Researcher: The target is an endodeoxyribonuclease, with this sequence: MSGLTIDMPLPPSVNNLFTNLKGGGRAKSAVYKAWIEEARWHVMIAWRNAGKPEWPAETPMRLDMRLGIEGRRRDCSNCVKAIEDLLVKNLPVPDDCWNDAGSWQRDETIPGLARVTIAALEQGGSG

The starting binder is a nanobody: QVQLQESGGGLVQAGGSLRLSCAASGNISSLNVMGWYRQAPGKEREFVAAITWSGASAYADSVKGRFTISRDNAKNTVYLQMNSLKPEDTAVYYCASGGSLYWGQGTQVTVSS

A model of the two together, with the target as the first chain:
């Protein structure tokens, strides 16, 4: 199975993902909603250009990210979570494939971008 | 805020061509995506084509091979070249930016047989 690489805008910082509702509770912020709409088009375009790949339900998958985070932000795990949620909602991947393997790392050569790679997990070592 | 202005719609015979333009102004991200949707009377708005800032593009299956999306980043303008037009392409065509966050006013395309 071929891998899929997606370049998308970096998610908003954790402080900008949610807002408090009148009467209690939280909802997605306007900034987060705008990011979701922009990023899903990047996902859809990459997916169509890769030939609309699909993965069988039992395919072990890995998800790797290069995050163009500027400065010394400490909210990288929330960026990962936002991207994972986006991918599950917009690609035909089994929900359970995200539990098998993954990594992220900061990449100063792509400021403001997230570069995301989705691929079948290859045999070999634990990763 | 982003403002989108469409132009280029009109009446054309089946088999003919039209070129739509969408000029974007305002606070536009350098990583923007822009695209086109269309809405025929009595139907839901449907995706037509989209293009990223770097030129990567995608199309609805119903228009692939007939329509071409392109962009001029210096002018913040996206174009939709529509060839081999069919009566079923008749719709109001809307420019969109930020996925579906910003919309133009729409331009009517009518394809007569």
């Amino acid at each position: 199975m071929s891998g899929l690489t997606i370049d998308m805008p970096l998610p908003p910082s954790v402080n900008n993902l949610f807002t408090n509702l009148k009467g209690g509770g939280r909802a997605k912020s306007a900034v987060y909603k705008a990011w979701i709409e922009e990023a899903r088009w990047h996902v859809m375009i990459a997916w169509r250009n890769a030939g609309k790949p699909e993965w069988p339900a039992e395919t072990p998958m890995r998800l790797d990210m290069r995050l163009g985070i500027e400065g010394r932000r400490r909210d990288c795990s929330n960026c990962v979570k936002a991207i994972e949620d986006l991918l599950v909602k917009n690609l035909p991947v089994p929900d359970d494939c995200w539990n098998d393997a993954g990594s992220w790392q900061r990449d100063e050569t792509i400021p403001g971008l997230a570069r995301v790679t989705i691929a079948a997990l290859e045999q070999g070592g634990s990763g | 805020q982003v403002q989108l202005q469409e132009s280029g719609g009109g009446l054309v015979q089946a088999g003919g061509s039209l070129r739509l333009s969408c000029a974007a102004s305002g606070n536009i991200s350098s990583l923007n995506v822009m695209g086109w949707y269309r809405q025929a009377p009595g139907k839901e708005r449907e995706f037509v084509a989209a293009i990223t800032w770097s030129g990567a593009s995608a199309y609805a299956d119903s228009v692939k091979g007939r329509f071409t999306i392109s962009r001029d980043n210096a002018k913040n303008t996206v174009y939709l070249q529509m060839n081999s037009l069919k009566p079923e392409d008749t719709a109001v065509y809307y420019c969109a930016s930020g996925g579906s966050l910003y919309w133009g006013q729409g331009t009517q395309v009518t394809v007569s047989s």

How does it sit on the target?

Modeller: Every structure and outcome here is computed, so experiments might show different effects on binding. Numbering is sequential along each chain, with no antibody scheme.

The nanobody lies against a mostly helical surface. Its CDR1 meets target E38, W41 and H42, CDR2 covers target H42, I45, R48 and N49, and CDR3 reaches target A34, E37 and W41. In the framework, Y37 and F47 rest against target W41, while D61 forms salt bridges with target R48 and K52. This design is our initial parent sequence, which a mutant replaces only by improving on it.

Researcher: What about S57T, G98L and G99L together? Binder S57 and G99 make backbone hydrogen bonds with target N49 and W41 respectively, and G98 grazes target E37 and E38.

Modeller: The mutant is predicted to be very harmful, and it has no reliable placement on the target. Two leucines may crowd or stiffen a glycine-rich loop, though no single substitution can be blamed.

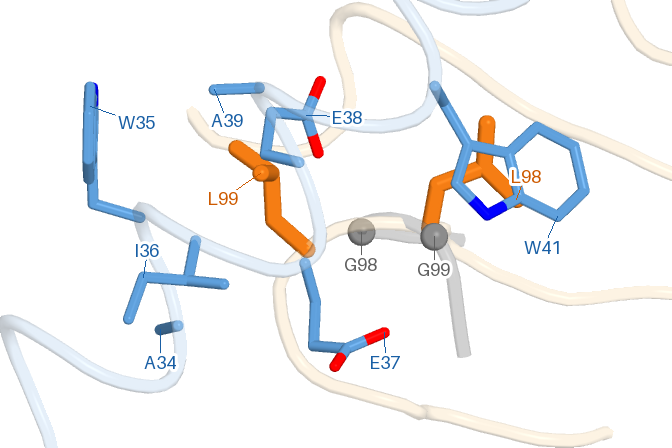
G98L and G99L are overlaid on the earlier pose near target E37, E38 and W41, with old side chains gray, new ones orange and target residues blue. The close-ups each come from a single predicted structure, whose polar contacts are dashed; only those that persist from model to model count as bonds in the text.

Researcher: And S57E, Y59I and S100P? The old residues hydrogen-bond with target N49, R48 and E37, in that order.

Modeller: These are predicted to be harmful, leaving the binding geometry uncertain. Proline removes a hydroxyl and a backbone NH, which could disturb CDR3, but the CDR2 substitutions may also contribute.

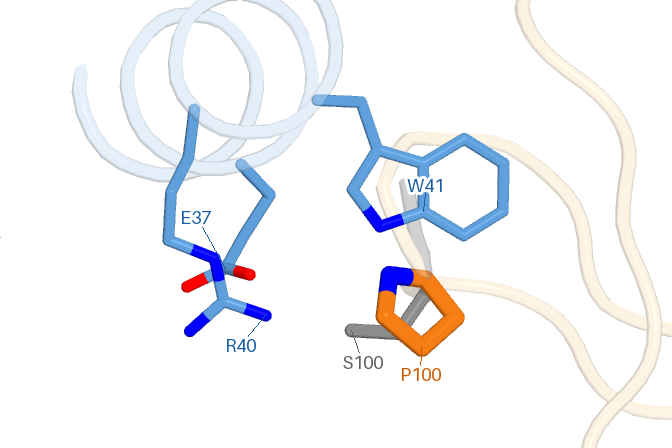
S100P is shown with target E37, R40 and W41.

Researcher: What do L31G and V33A do in CDR1? Binder L31 lies against target P9 and L113, with a backbone hydrogen bond to H42. Binder V33 contacts target E38 and W41, with a backbone bond to E38.

Modeller: The pair is predicted to be helpful, and this mutant becomes the parent sequence. G31 only brushes the target, while A33 keeps the bond to target E38 and the packing against W41. Binder A96 now also meets that tryptophan, and S100 gains a backbone bond to target E37. Less bulk may let the nanobody settle closer, although the two substitutions cannot be separated.

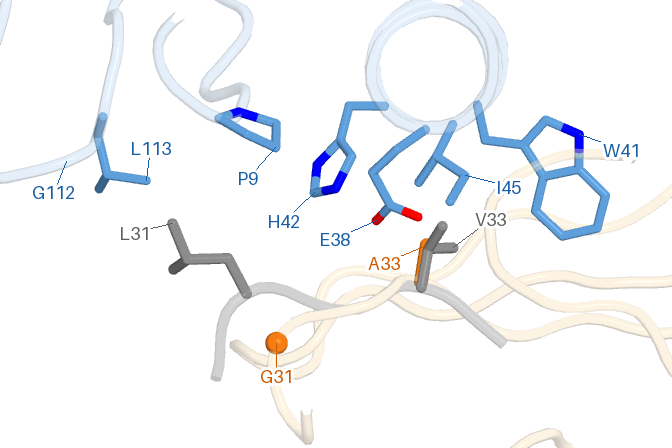
L31G and V33A appear with target P9, E38, W41, H42 and L113.

Researcher: What about N32H? This CDR1 asparagine rests against target E38 and hydrogen-bonds to it.

Modeller: It is predicted to be harmless but brings no gain, so the parent sequence stays. Histidine keeps the packing without the hydrogen bond, suggesting that this bond is dispensable.

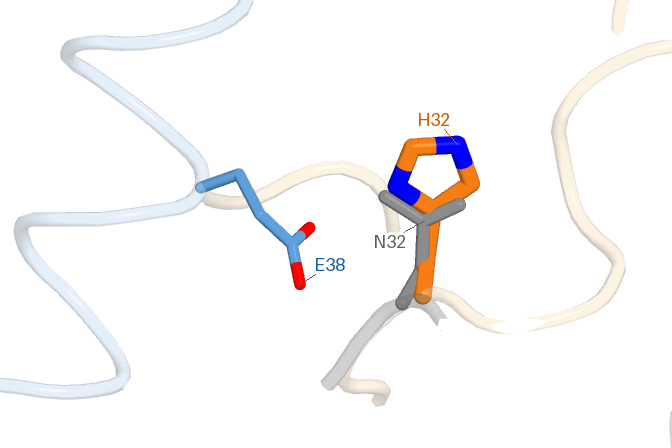
N32H is shown beside target E38.

Researcher: And G31D, where the glycine just skims target E38 and H42?

Modeller: The prediction is neutral, and G31 stays. Aspartate makes the same faint contacts, so its charge probably has little to interact with.

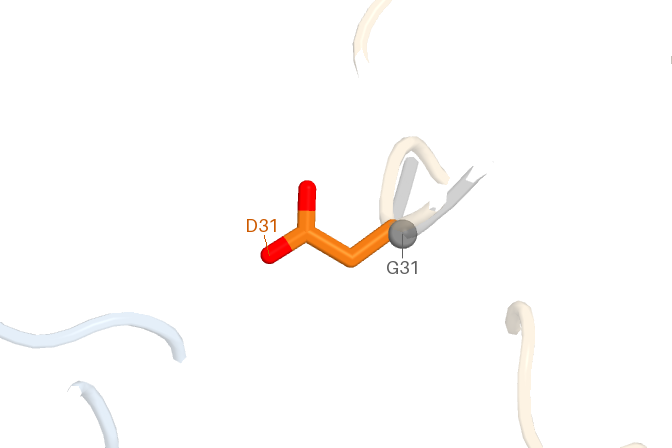
G31D is shown with no target residue near enough to draw.

Researcher: Suppose CDR2 takes S57R and Y59R. In the parent sequence, S57 lightly touches target I45 and N49, and Y59 grazes target R48.

Modeller: They are predicted to be harmless, without an advantage to carry forward. Both arginines remain marginal contacts, and binder N32 loses its bond to target E38. The added charges may simply stay in solvent.

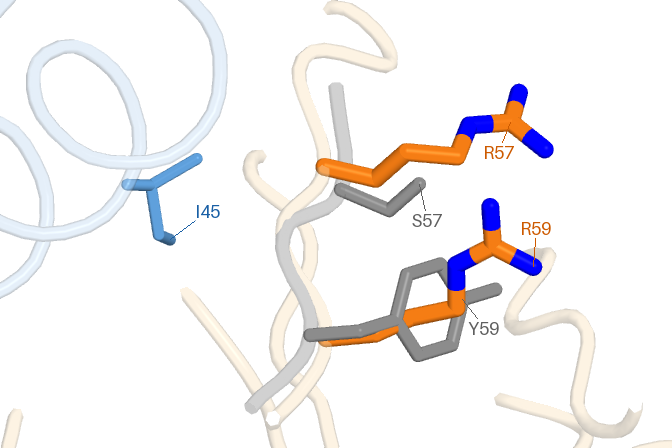
S57R and Y59R are drawn with target I45.

Researcher: How about A50S, W53D and S100K? Binder A50 sits against target W41 and I45, W53 has no consistent contact, and S100 hydrogen-bonds with target E37 and R40.

Modeller: A strongly harmful effect is predicted, with no dependable pose. Serine would put a hydroxyl in a nonpolar contact, and lysine could be repelled by target R40, but both explanations are guesses.

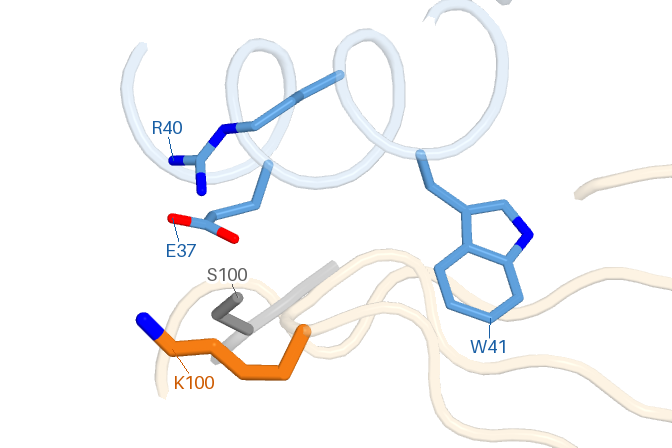
S100K appears beside target E37, R40 and W41.

Researcher: What does G35A do alone? This CDR1 glycine only just reaches target W41.

Modeller: That one methyl group is predicted to be very harmful. Alanine presses against target W41, while binder N32 and S100 lose hydrogen bonds to target E38 and E37. The glycine probably leaves room for the tryptophan, so filling that space may displace neighbouring contacts.

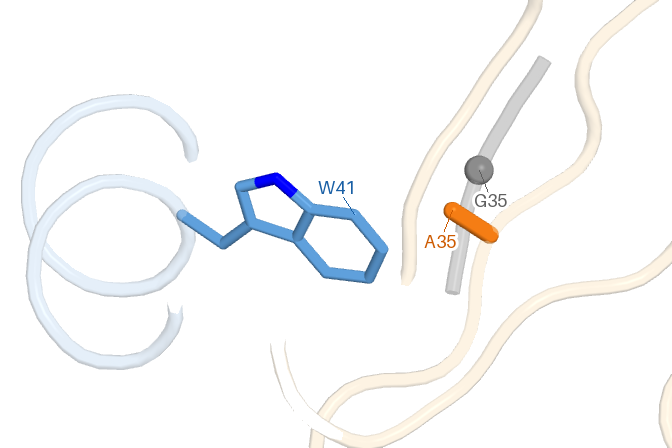
G35A is shown with target W41.

Researcher: And A58V, Y59W and S100W? Binder A58 contacts target I45 and R48, Y59 skims that arginine, and S100 bonds with target E37 and R40.

Modeller: This combination is predicted to be very harmful, and its position on the target is unresolved. All three side chains grow, so crowding is plausible, though its location is unclear.

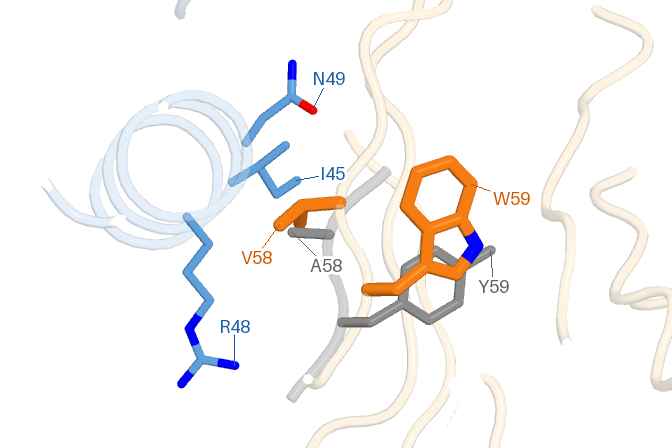
A58V and Y59W are drawn with target I45, R48 and N49.

Researcher: What about L101V in CDR3, where leucine lies against target A34 and E37?

Modeller: Valine is predicted to be harmless, and the parent sequence is unchanged. It makes no steady contact, and binder N32 and S100 lose hydrogen bonds too. The contacts do not explain why this costs so little.

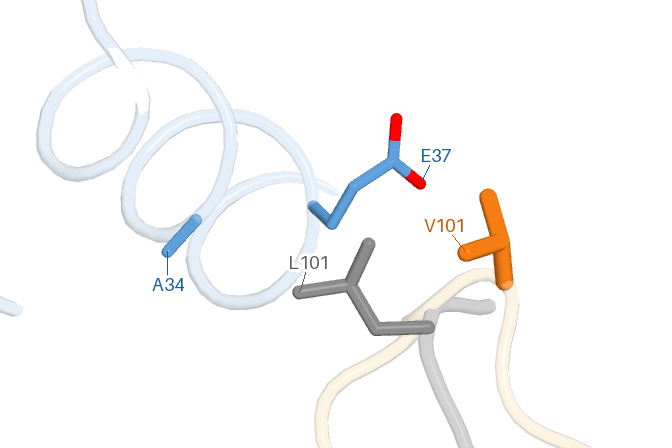
L101V appears with target A34 and E37.

Researcher: Consider A33V, G98Y and S100Y. Binder A33 bonds to target E38 and contacts W41, G98 brushes target E37 and E38, and S100 bonds with target E37 and R40.

Modeller: Together they are predicted to be very harmful, giving no trustworthy pose. Restoring valine while adding two rings may overfill the space along the target helix.

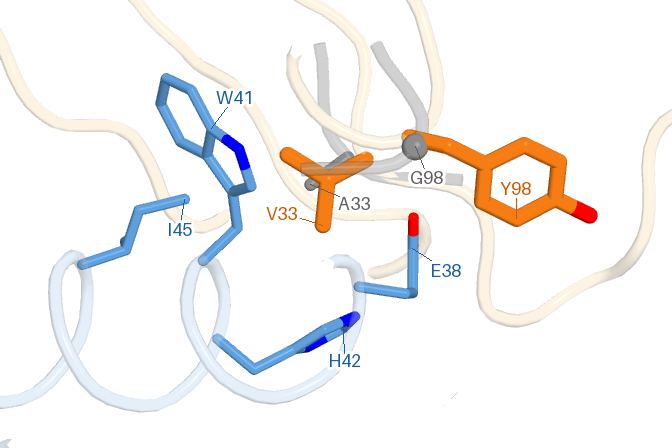
A33V and G98Y are shown with target E38, W41, H42 and I45.

Researcher: And G99A alone? That CDR3 glycine lightly touches target E37, E38 and W41.

Modeller: Essentially no change is predicted, so glycine stays. Alanine grazes target E38, binder S100 loses both hydrogen bonds, and L101 leaves target A34. Those CDR3 contacts again seem expendable in this parent sequence.

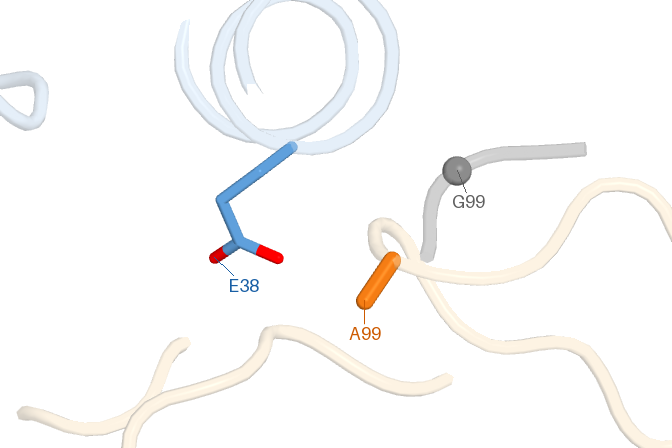
G99A is shown near target E38, with the old binder overlaid on the new pose.

Researcher: What about A50L, at the CDR2 alanine resting against target W41 and I45?

Modeller: Leucine is predicted to be very harmful, and the mutant cannot be placed with confidence. Both side chains are nonpolar, so size is the likely problem: alanine may already fill the available space.

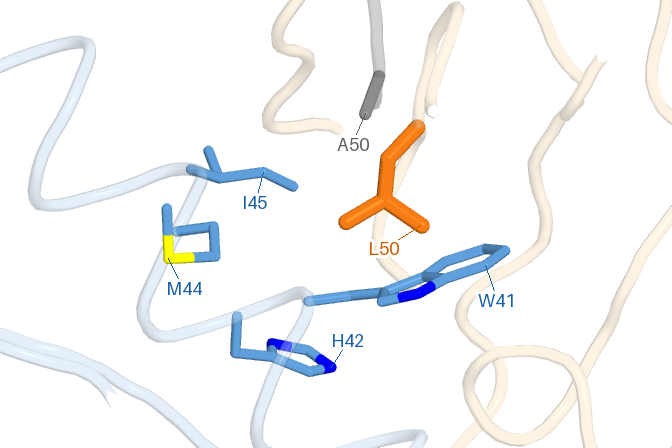
A50L is drawn with target W41, H42, M44 and I45.

Researcher: How do M34Y in CDR1 and A96F in CDR3 fare? The methionine grazes target W41, and the alanine packs against it.

Modeller: The predicted effect is strongly harmful, with no reliable contacts to inspect. The new rings might crowd target W41 or disturb the nanobody's own core.

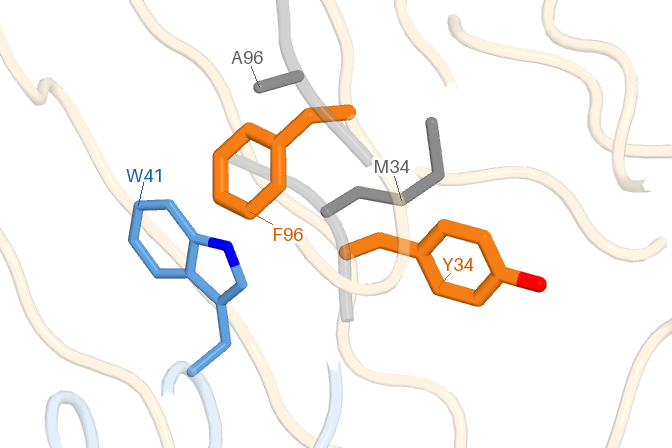
M34Y and A96F appear with target W41.

Researcher: And A56L in CDR2, where alanine makes only slight contact with target I45?

Modeller: This substitution is predicted to be helpful and enters the parent sequence. Leucine lies across target I45, A46 and N49. There appears to be room here for a longer side chain to bury more nonpolar surface.

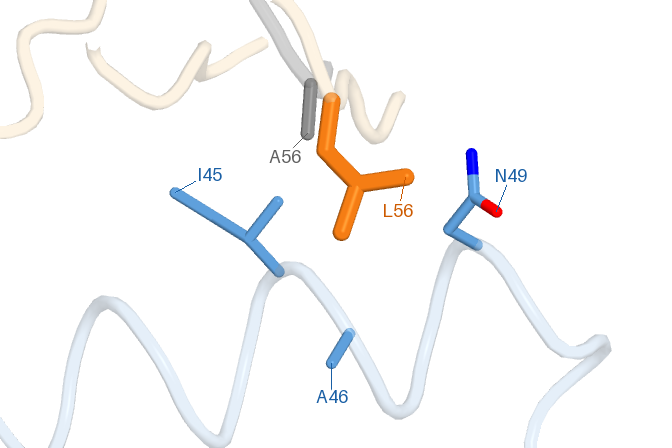
A56L is shown with target I45, A46 and N49.

Researcher: What about N32Y, L56A and L101F? Binder N32 now only brushes target E38, L56 has the contacts you just described, and L101 meets target A34 and E37.

Modeller: The combination is predicted to be helpful, so all three carry forward, including the return to A56. Y32 packs against target E38, and F101 spans target K33, A34 and E37. Meanwhile, A56 gives up the leucine's packing, G31 loses a backbone bond to target H42, and T52 no longer packs against target I45. The broad aromatic faces may outweigh these losses, but neither ring can be credited alone.

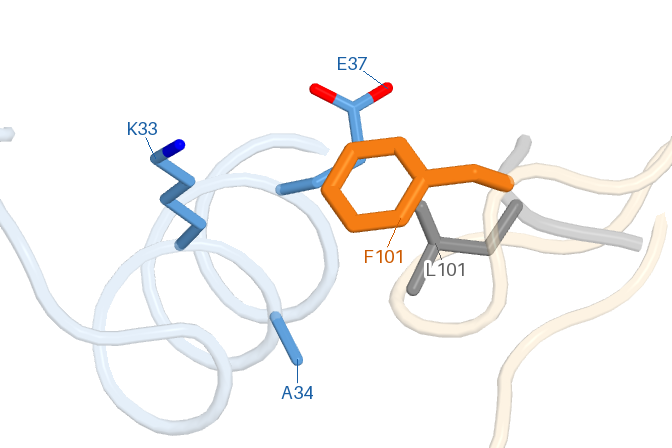
L101F is drawn with target K33, A34 and E37.

Researcher: Take G31Y, G35M and G98R. These glycines make only light contact: G31 with target E38, G35 with target W41, and G98 with both and target E37.

Modeller: The mutant is predicted to be very harmful and has no settled pose. Since even alanine is disfavoured at binder position 35, methionine is a likely contributor.

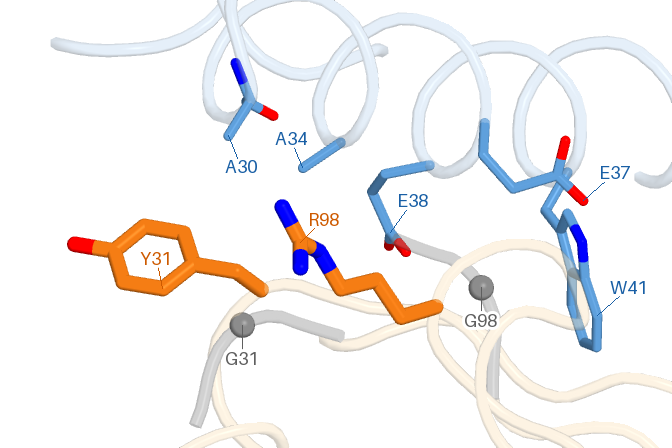
G31Y and G98R are overlaid on the earlier pose near target A34, E37, E38 and W41.

Researcher: What happens with G31L, A33V and F101L? Binder G31 skims target E38, A33 bonds to that glutamate and contacts target W41, and F101 covers target K33, A34 and E37.

Modeller: These reversions are predicted to be very harmful, leaving the placement uncertain. Only Y32 now differs from the start, so it seems unable to sustain the improvement by itself.

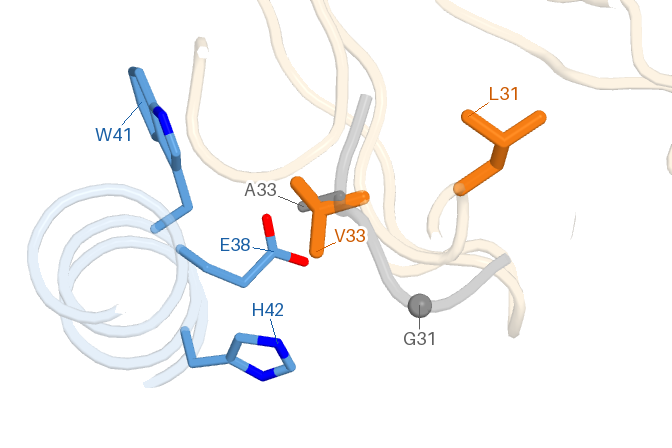
G31L and A33V appear with target E38, W41 and H42.

Researcher: And G31R, G98S and F101Y? Both glycines graze target E38, G98 also reaches target E37 and W41, and F101 rests on target K33, A34 and E37.

Modeller: The prediction is strongly harmful, so the parent sequence stands. R31 reaches target L113, S98 presses against target E38 and W41, and T52 regains target I45, but Y101 keeps only target A34. Target E38 loses its packing with binder Y32 and its backbone bonds with A33 and G99. The added bulk may push both loops away from that glutamate.

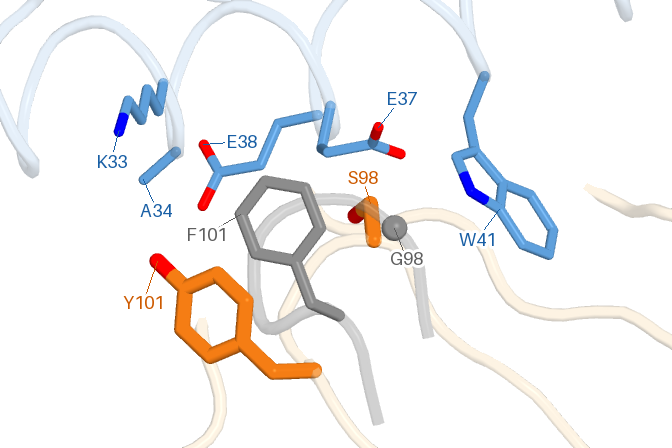
G98S and F101Y are shown with target K33, A34, E37, E38 and W41.

Researcher: Which design is best overall?

Modeller: The one carrying L31G, N32Y, V33A and L101F. It is predicted to be far better than the start, with a confidently modelled interface: QVQLQESGGGLVQAGGSLRLSCAASGNISSGYAMGWYRQAPGKEREFVAAITWSGASAYADSVKGRFTISRDNAKNTVYLQMNSLKPEDTAVYYCASGGSFYWGQGTQVTVSS

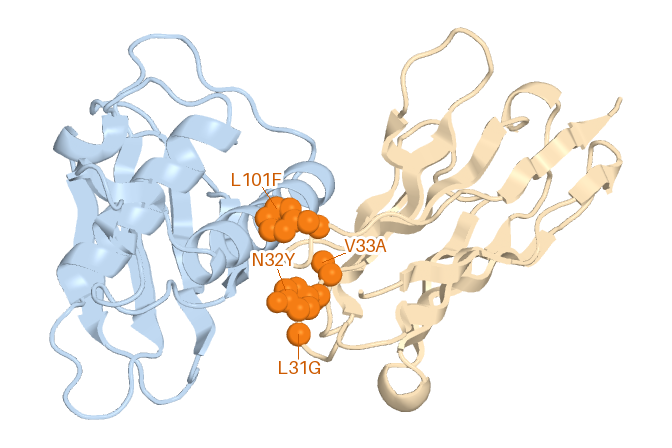
The whole final complex shows the target in pale blue and the binder in pale orange, with side chains that differ from the start as orange spheres.

Researcher: What does this target want from a binder?

Modeller: The predictions favour a close fit around target W41, formed by binder Y37 and the small side chains of A33, A50 and A96, with G35 leaving room. Target E38 takes backbone hydrogen bonds from binder A33 and G99. Further along, binder F47, T52 and A58 cover target H42, M44, I45 and R48, while S57 bonds to target N49 and D61 pairs with target K52.

Small residues at binder positions 31 and 33 are favoured together. Larger ones suit the edges: Y32 with F101, or L56, whose effect alongside those rings is unknown. The clearest thing to avoid is added bulk at binder positions 35 and 50. Enlarging 96 or 98, or replacing S100, also looks risky, although that evidence comes only from combined substitutions.